The target was a thioredoxin family protein from the Terrabacteria group.

Target sequence: MDVLLLTQNDCGFCTQAKELLARLSGEYGFSVSTLDLNSTGGQALAMCGGVLFPPGIFLDGEPFSYGRPSERKLRREIERRLRSVQGDAHAIP

Starting antibody Fv, numbered sequentially along each chain: VH: EVKLEESGGGLVQPGGSMKLSCVASGFTSSIYFVNWVRQSPEKGLEWVAEILIMAYEVVTYYAESVKGRFTISSDKSKRSVYLQMNNLRAEDTGIYFCSLHVPPFDYWGQGTLVTVSS VL: QAVVTQESALTTSPGETVTLTCRSSTGAVTTANEPNWVQEKPDHLFTGLIGGTSDRAPGVPARFSGSLIGDKAALTITGAQTDDEAIYFCALRYNGSLVFGGGTKLTVL

Computed backbone of the complex, before any changes:
Amino acid sequence: MDVLLLTQNDCGFCTQAKELLARLSGEYGFSVSTLDLNSTGGQALAMCGGVLFPPGIFLDGEPFSYGRPSERKLRREIERRLRSVQGDAHAIP
Amino acid sequence: EVKLEESGGGLVQPGGSMKLSCVASGFTSSIYFVNWVRQSPEKGLEWVAEILIMAYEVVTYYAESVKGRFTISSDKSKRSVYLQMNNLRAEDTGIYFCSLHVPPFDYWGQGTLVTVSS
Amino acid sequence: QAVVTQESALTTSPGETVTLTCRSSTGAVTTANEPNWVQEKPDHLFTGLIGGTSDRAPGVPARFSGSLIGDKAALTITGAQTDDEAIYFCALRYNGSLVFGGGTKLTVL
């Protein structure tokens, strides 16, 4: 599993997201890439991923969220993706 | 360990065509960039083209000197990137490197020599 | 079109600190330019050292650091070693393009 963070300077939510992803990376063992939102590649990714304001968070290359980060939503989605790799018993009705 | 290998270089006449390949391995990122960069005695390092690889689409960029003549493409399943070079000119002569950018890090291949000469 | 300018050559000694600079013709270098530093050794062996202004690539010695100093990107080698003798290129990203400097030949005597 890989995570990409679109970030910029002077952005409080970006700082929060960076700190949150660092903690979660240590807990779940995923990699985190960072890309400046104002870079050419960052703008292209924001446009294709529908990121309207920083930060943008991408999980396994897929857009997940933008703006204020949510630890609860992030943990839920990370755990869901990791269970999908290992077979999720809770997915059987 | 990230590894890159270019291939497909050689001798070609002006006006000819050539396709370069780059195979990249040893990384797990789903979003990444690949650049073709060429080196010559006259111009040093010169960027040629970039492909940004995303989940469902790619975005490509070209140096003005090659636009309309060169095409960068990818095969994600093979972790491969290609540079189709058409209507080659003497000034396209150089060592062509692929460079993998997994933000924020760059990795380079060993290069493949392209010589455009009569 | 943008021009990226580097010192053509610098000389240092083992144990010394040396700083290489990277200037943009368009104005101050910022993180949006994603400054990158690449080392070239014979024969045409390129190693990415620093990306995203200051992020050291895995396996790159801690003596290499990247920063913004004034209007320029900078690569600092703290405690140069003889094996650091090489050509160092910086690259800056601009709206859909990437521009390399002319390279700095570092001699370590």
């Amino acid at each position: 599993m890989d995570v990409l963070l679109l970030t910029q300077n002077d952005c409080g939510f970006c700082t929060q997201a960076k700190e949150l992803l660092a903690r979660l990376s240590g807990e779940y063992g995923f990699s985190v890439s960072t890309l400046d939102l104002n870079s050419t590649g960052g703008q292209a990714l924001a446009m294709c991923g529908g990121v309207l304001f920083p930060p943008g968070i991408f999980l396994d290359g897929e857009p997940f969220s933008y703006g204020r980060p949510s630890e609860r939503k992030l943990r839920r989605e990370i755990e869901r993706r990791l269970r999908s790799v290992q077979g999720d018993a809770h997915a059987i009705p | 360990e990230v590894k890159l290998e270019e291939s497909g270089g050689g001798l070609v006449q002006p006006g000819g065509s050539m396709k370069l390949s780059c195979v990249a391995s040893g990384f797990t990122s789903s979003i990444y960039f690949v650049n073709w960069v060429r080196q010559s005695p006259e111009k040093g390092l010169e960027w040629v083209a970039e492909i940004l690889i995303m989940a469902y689409e790619v975005v490509t960029y070209y140096a003005e000197s090659v636009k309309g003549r060169f095409t960068i493409s990818s095969d994600k399943s093979k972790r491969s990137v290609y540079l189709q070079m058409n209507n080659l000119r003497a000034e396209d002569t150089g060592i062509y490197f692929c460079s993998l950018h997994v933000p924020p890090f760059d990795y380079w291949g060993q290069g493949t020599l392209v010589t455009v000469s009569s | 079109q943008a021009v990226v300018t580097q010192e053509s050559a610098l000389t240092t000694s083992p144990g010394e600190t040396v700083t290489l600079t990277c200037r943009s013709s368009t104005g101050a270098v910022t993180t949006a330019n994603e400054p990158n530093w690449v080392q070239e050794k014979p024969d045409h062996l390129f190693t990415g050292l620093i990306g995203g202004t200051s992020d050291r690539a895995p396996g790159v010695p801690a003596r290499f650091s990247g920063s913004l100093i004034g209007d320029k990107a900078a690569l600092t080698i703290t405690g140069a070693q003889t094996d650091d003798e090489a050509i160092y290129f910086c690259a800056l990203r601009y709206n859909g393009s990437l521009v390399f400097g002319g390279g700095t030949k570092l001699t370590v005597l």

All structures and binding outcomes here were predicted by computation, and none was measured in an experiment.

## Trial 1: heavy Ile31Trp and Pro103Thr

Heavy Ile31, in CDR-H1, nestled against target Leu4, Leu45, Phe58 and Gly61. Heavy Pro103, in CDR-H3, touched target Leu35 and made a backbone hydrogen bond to Ser33. The double mutant came out far behind the starting design in the prediction and could not be placed reliably on the target. Tryptophan may have been too bulky, though either mutation could have been responsible.

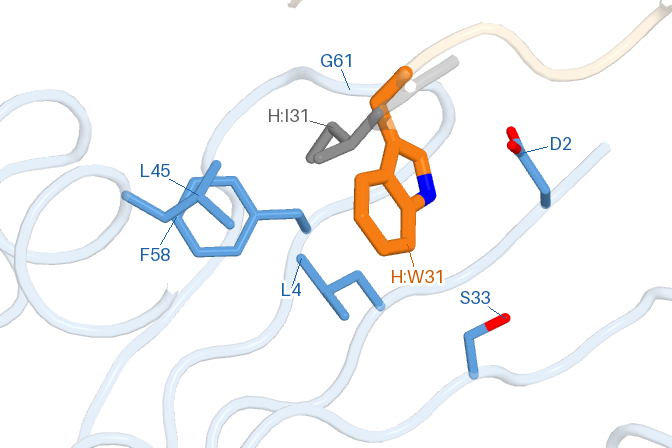
Heavy Ile31Trp near target Leu4, Leu45, Phe58 and Gly61, with the old side chain gray, the new one orange and the target blue. In every panel, a dashed line is a polar contact in that particular model; the text counts only contacts that most of the models share.

## Trial 2: heavy Phe33Tyr

In CDR-H1, heavy Phe33 lay against target Leu35, on a strand, and Gly41, in a helix. Tyrosine came out behind the parent in the prediction. It kept Gly41 but lost Leu35, perhaps because the added hydroxyl shifted the ring on this nonpolar surface.

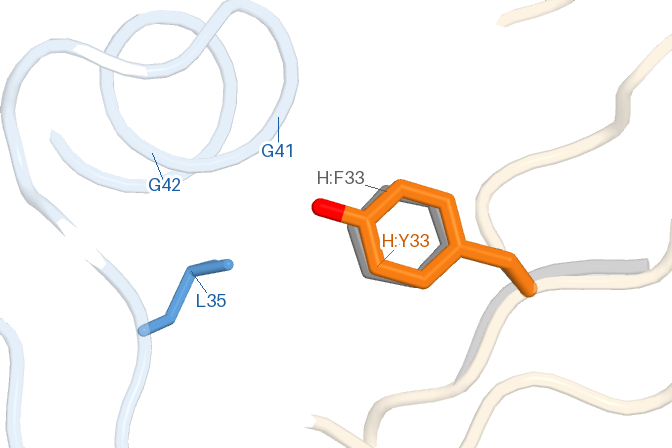
Heavy Phe33Tyr with target Leu35, Gly41 and Gly42.

## Trial 3: heavy Phe33Leu and light Asn95Lys

Leucine replaced the ring that touched target Leu35 and Gly41, while lysine replaced light Asn95, a CDR-L3 residue with a backbone hydrogen bond to target Thr40. The prediction put the pair behind. Heavy Leu33 made no lasting contact and light Lys95 only grazed Thr40. A new contact between heavy Val59 and target Ala44 apparently did not compensate.

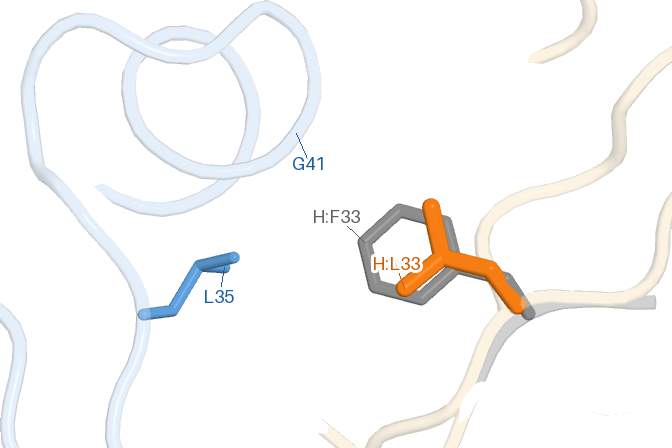
Heavy Phe33Leu with target Leu35 and Gly41.

## Trial 4: heavy Ile31Tyr

This mutation alone put an aromatic ring where heavy Ile31 met target Leu4, Leu45, Phe58 and Gly61. It came out far behind in the prediction, with no dependable binding pose. A large ring with a polar tip probably fitted poorly among these hydrophobic residues.

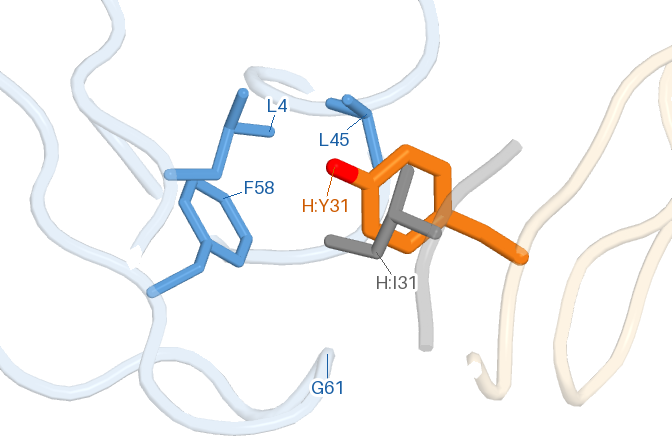
Heavy Ile31Tyr with target Leu4, Leu45, Phe58 and Gly61.

## Trial 5: heavy Ser29Leu

Heavy Ser29, in CDR-H1, only brushed target Asp2 and Ser33. With leucine there, the design fell behind in the prediction. Leu29 rested against Asp2, and heavy Ser30 gained a hydrogen bond to the backbone of target Asp60. Despite these additions, a greasy side chain may have been a poor neighbor for this polar patch.

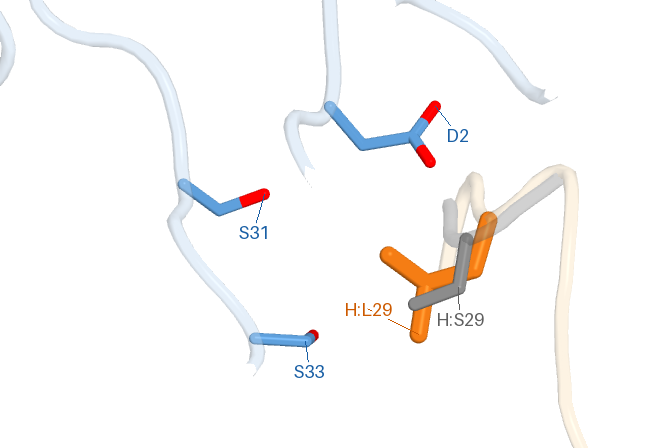
Heavy Ser29Leu with target Asp2, Ser31 and Ser33.

## Trial 6: heavy Phe33Leu

Leucine again replaced the heavy-chain ring lying on target Leu35 and Gly41, this time as the only mutation. It came out behind the parent in the prediction. Leu33 held neither contact, which suggested that hydrophobicity was insufficient without phenylalanine's reach and flat face.

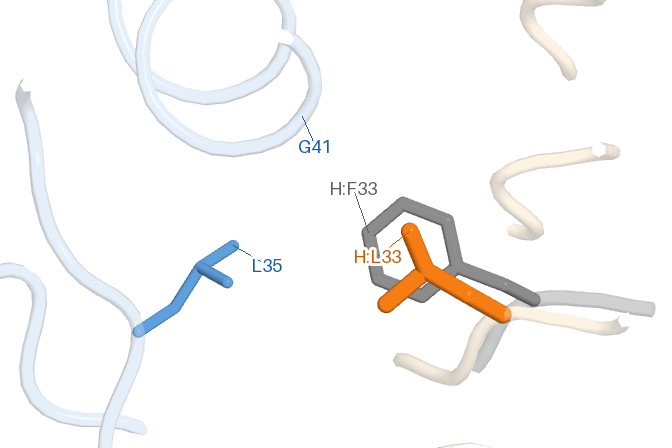
Heavy Phe33Leu with target Leu35 and Gly41.

## Trial 7: heavy Ile31Met

Methionine offered a flexible, unbranched alternative to heavy Ile31 against target Leu4, Leu45, Phe58 and Gly61. The prediction left it far behind, and the pose was uncertain. Since methionine is nonpolar and similar in volume, the site seemed to need isoleucine's compact, branched shape.

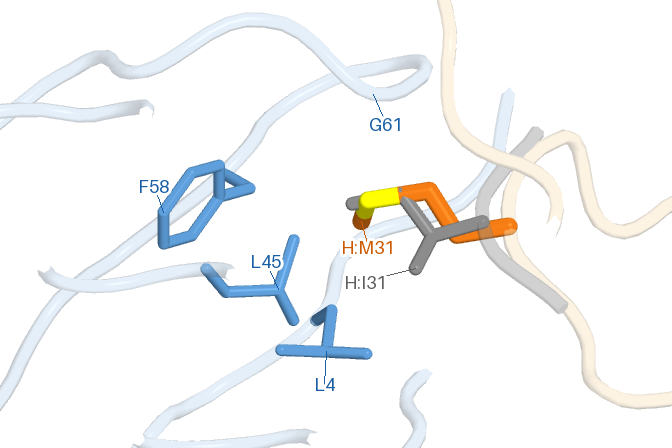
Heavy Ile31Met with target Leu4, Leu45, Phe58 and Gly61.

## Trial 8: heavy Thr28Ser and Pro103Gly

Heavy Thr28, in CDR-H1, skimmed target Asp2, while heavy Pro103 engaged target Ser33 and Leu35. Shrinking both put the design far behind in the prediction, without a trustworthy pose. Glycine may have loosened CDR-H3 as well as removing the ring that touched Leu35, but its effect was not isolated.

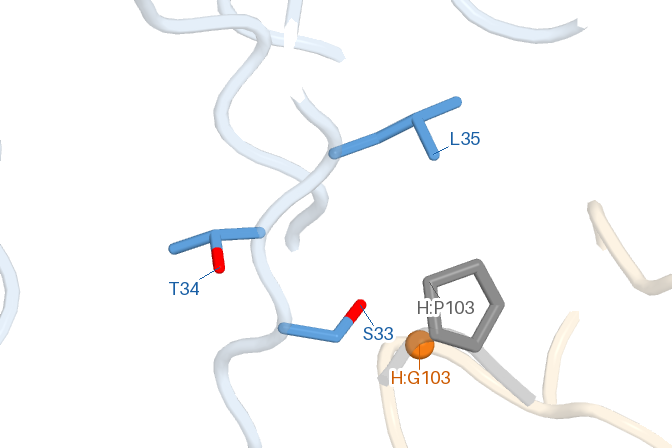
Heavy Pro103Gly with target Ser33, Thr34 and Leu35.

## Trial 9: heavy Glu57Ser and light Thr31Tyr

Heavy Glu57, in CDR-H2, leaned on target Cys48, and light Thr31, in CDR-L1, hydrogen-bonded to target Asp36. This pair came out ahead in the prediction and became the parent. Heavy Ser57 scarcely reached Cys48, while light Tyr31 settled against Asn9 in a target loop. The ring's new contact may have helped, as may removing a negative charge near a target surface with several acidic residues.

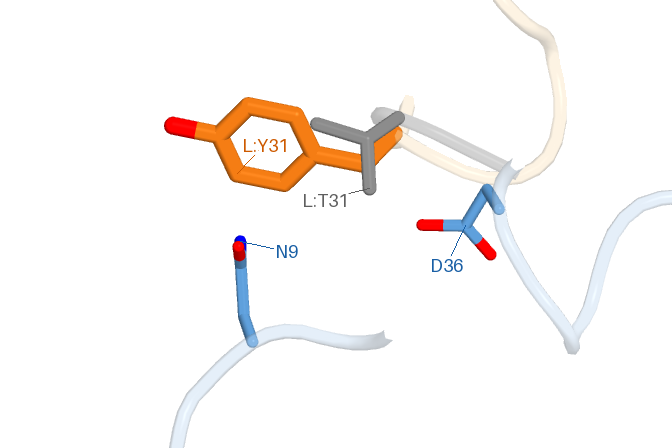
Light Thr31Tyr with target Asn9 and Asp36.

## Trial 10: heavy Thr28Glu and Pro103Val

In the new parent, heavy Thr28 grazed target Asp2 and Ser31. Heavy Pro103 touched target Leu35 and shared a backbone-to-backbone hydrogen bond with Thr34. The mutant came out behind in the prediction. Glu28 hardly touched Asp2, and Val103 contacted Ser33 and Leu35, with its backbone bonding to Ser33 instead of Thr34. Light Tyr31 also lost target Asn9, hinting that the antibody had shifted.

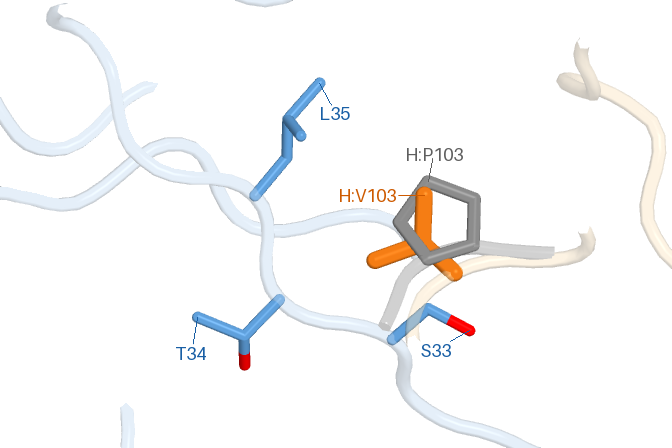
Heavy Pro103Val with target Ser33, Thr34 and Leu35.

## Trial 11: heavy Ala55Val

Heavy Ala55, in CDR-H2, made only glancing contact with Gly61 in a target loop. Valine moved the design ahead in the prediction and was carried forward. It sat snugly against Gly61, probably because its two extra carbons filled space left open by glycine's lack of a side chain.

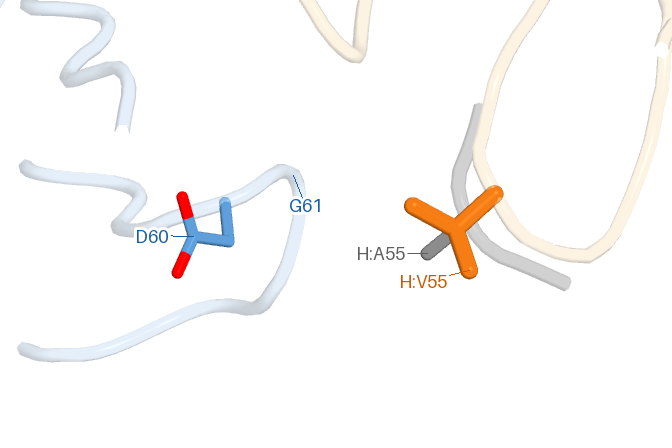
Heavy Ala55Val with target Asp60 and Gly61.

## Trial 12: heavy Val55Ile and Tyr56Lys

Heavy Val55 covered target Gly61, and its neighbor Tyr56 hydrogen-bonded to target Glu62. Mutating both left the design about level in the prediction, so the parent stayed. Ile55 kept the Gly61 contact, but Lys56 found no steady partner. The bond to Glu62 may have mattered little, unless isoleucine offset its loss.

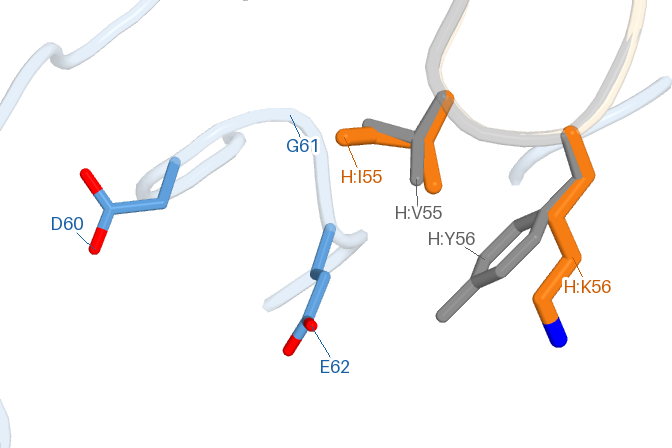
Heavy Val55Ile and Tyr56Lys with target Asp60, Gly61 and Glu62.

## Trial 13: heavy Ser29Asn

Asparagine lengthened heavy Ser29, which lightly touched target Asp2 and Ser33. It came out roughly even with the parent in the prediction and was not kept. Asn29 hydrogen-bonded to Ser33, but such a bond may merely have replaced one to water.

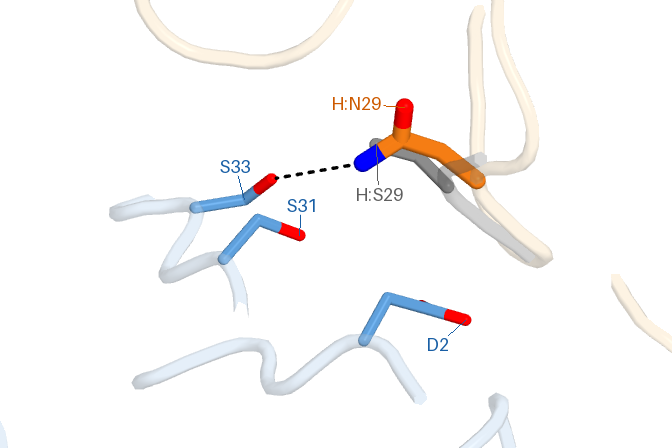
Heavy Ser29Asn with target Asp2, Ser31 and Ser33.

## Trial 14: heavy Tyr56Arg

Arginine brought a positive charge to the spot where heavy Tyr56 hydrogen-bonded to target Glu62. The prediction was essentially a tie, and tyrosine stayed. Arg56 formed a salt bridge with Glu62, whose benefit was perhaps canceled by the cost of pulling both charges from water.

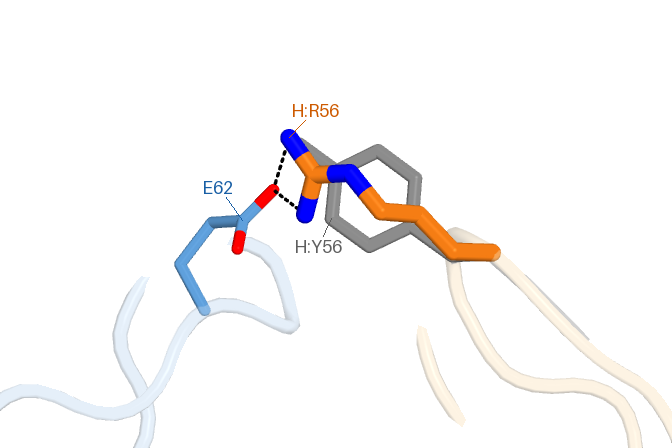
Heavy Tyr56Arg with target Glu62.

## Trial 15: heavy Ser30Glu and Pro103Leu

Heavy Ser30, in CDR-H1, hydrogen-bonded to target Asp2 through both backbone and side chain, and touched Asp60. Heavy Pro103 made backbone bonds to target Ser33 and Thr34 and touched Leu35. Together the mutations came out behind in the prediction.

Glu30 kept only Asp60, and Leu103 reached Leu4 but gave up Thr34. Heavy Ile31, Phe33 and Tyr56 lost target Phe58, Leu35 and Glu62, respectively. Repulsion from the two aspartates or crowding by leucine could have unseated the interface.

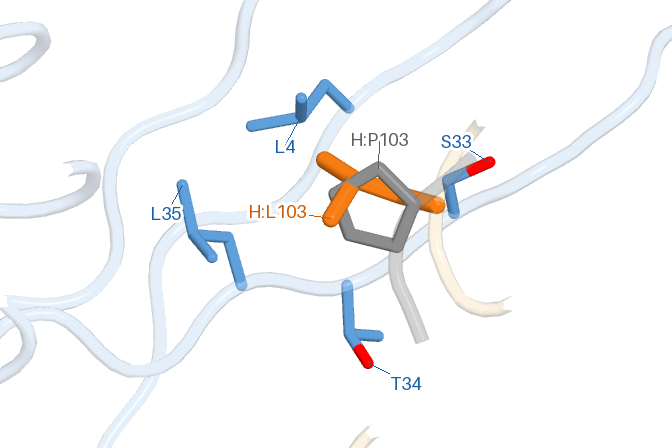
Heavy Pro103Leu with target Leu4, Ser33, Thr34 and Leu35.

## Trial 16: heavy Ser29Glu and His101Arg

Heavy Ser29 still only brushed target Asp2 and Ser33, and heavy His101, in CDR-H3, had no consistent target contact. The pair came out ahead in the prediction and was kept. Glu29 lay against Asp2 and hydrogen-bonded to target Ser31, while Arg101 also stayed clear of the target. The new bond may have helped, or arginine may have acted indirectly through charge or loop shape. The contacts could not settle which.

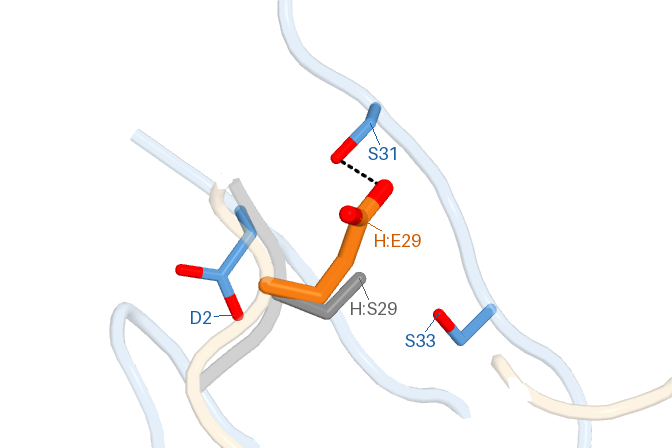
Heavy Ser29Glu with target Asp2, Ser31 and Ser33.

## What the predictions favored

The best design carried heavy Ser29Glu, Ala55Val, Glu57Ser and His101Arg, plus light Thr31Tyr. It came out far ahead of the start in the prediction, with a confidently modelled interface.

Final sequence: VH: EVKLEESGGGLVQPGGSMKLSCVASGFTESIYFVNWVRQSPEKGLEWVAEILIMVYSVVTYYAESVKGRFTISSDKSKRSVYLQMNNLRAEDTGIYFCSLRVPPFDYWGQGTLVTVSS VL: QAVVTQESALTTSPGETVTLTCRSSTGAVTYANEPNWVQEKPDHLFTGLIGGTSDRAPGVPARFSGSLIGDKAALTITGAQTDDEAIYFCALRYNGSLVFGGGTKLTVL

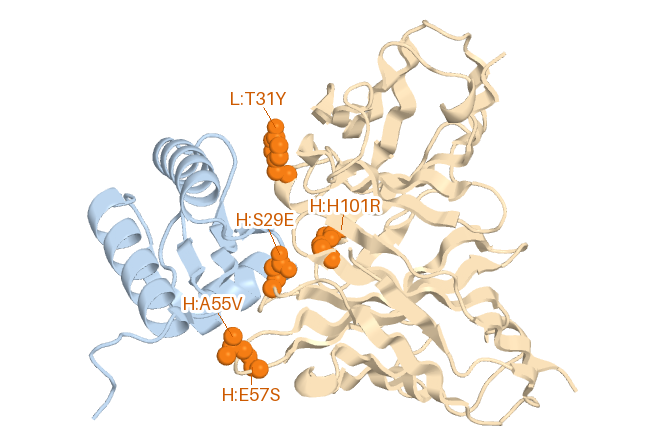
The final complex, with the target pale blue, the binder pale orange and side chains that differ from the start as orange spheres.

The predictions favored a closely fitted hydrophobic center: heavy Ile31 against target Leu4, Leu45, Phe58 and Gly61, and heavy Phe33 across target Leu35 and Gly41. They also favored keeping heavy Pro103 beside target Thr34 and Leu35, and a small hydrogen-bonding serine at heavy 30 beside target Asp2, although neither was mutated alone. Heavy Met54, on target Leu45 and Cys48, and heavy Tyr61 and light Tyr94, at target Thr40, contributed contacts but went untested.

The predicted gains came around that center. A branched nonpolar residue at heavy 55 suited target Gly61. Glutamate at heavy 29 and tyrosine at light 31 also appeared in improved designs, each with a second mutation. The predictions argued against aromatic or long flexible residues at heavy 31, tyrosine or leucine at heavy 33, and leucine at heavy 29, and they gave no clear reward for a positive charge facing target Glu62.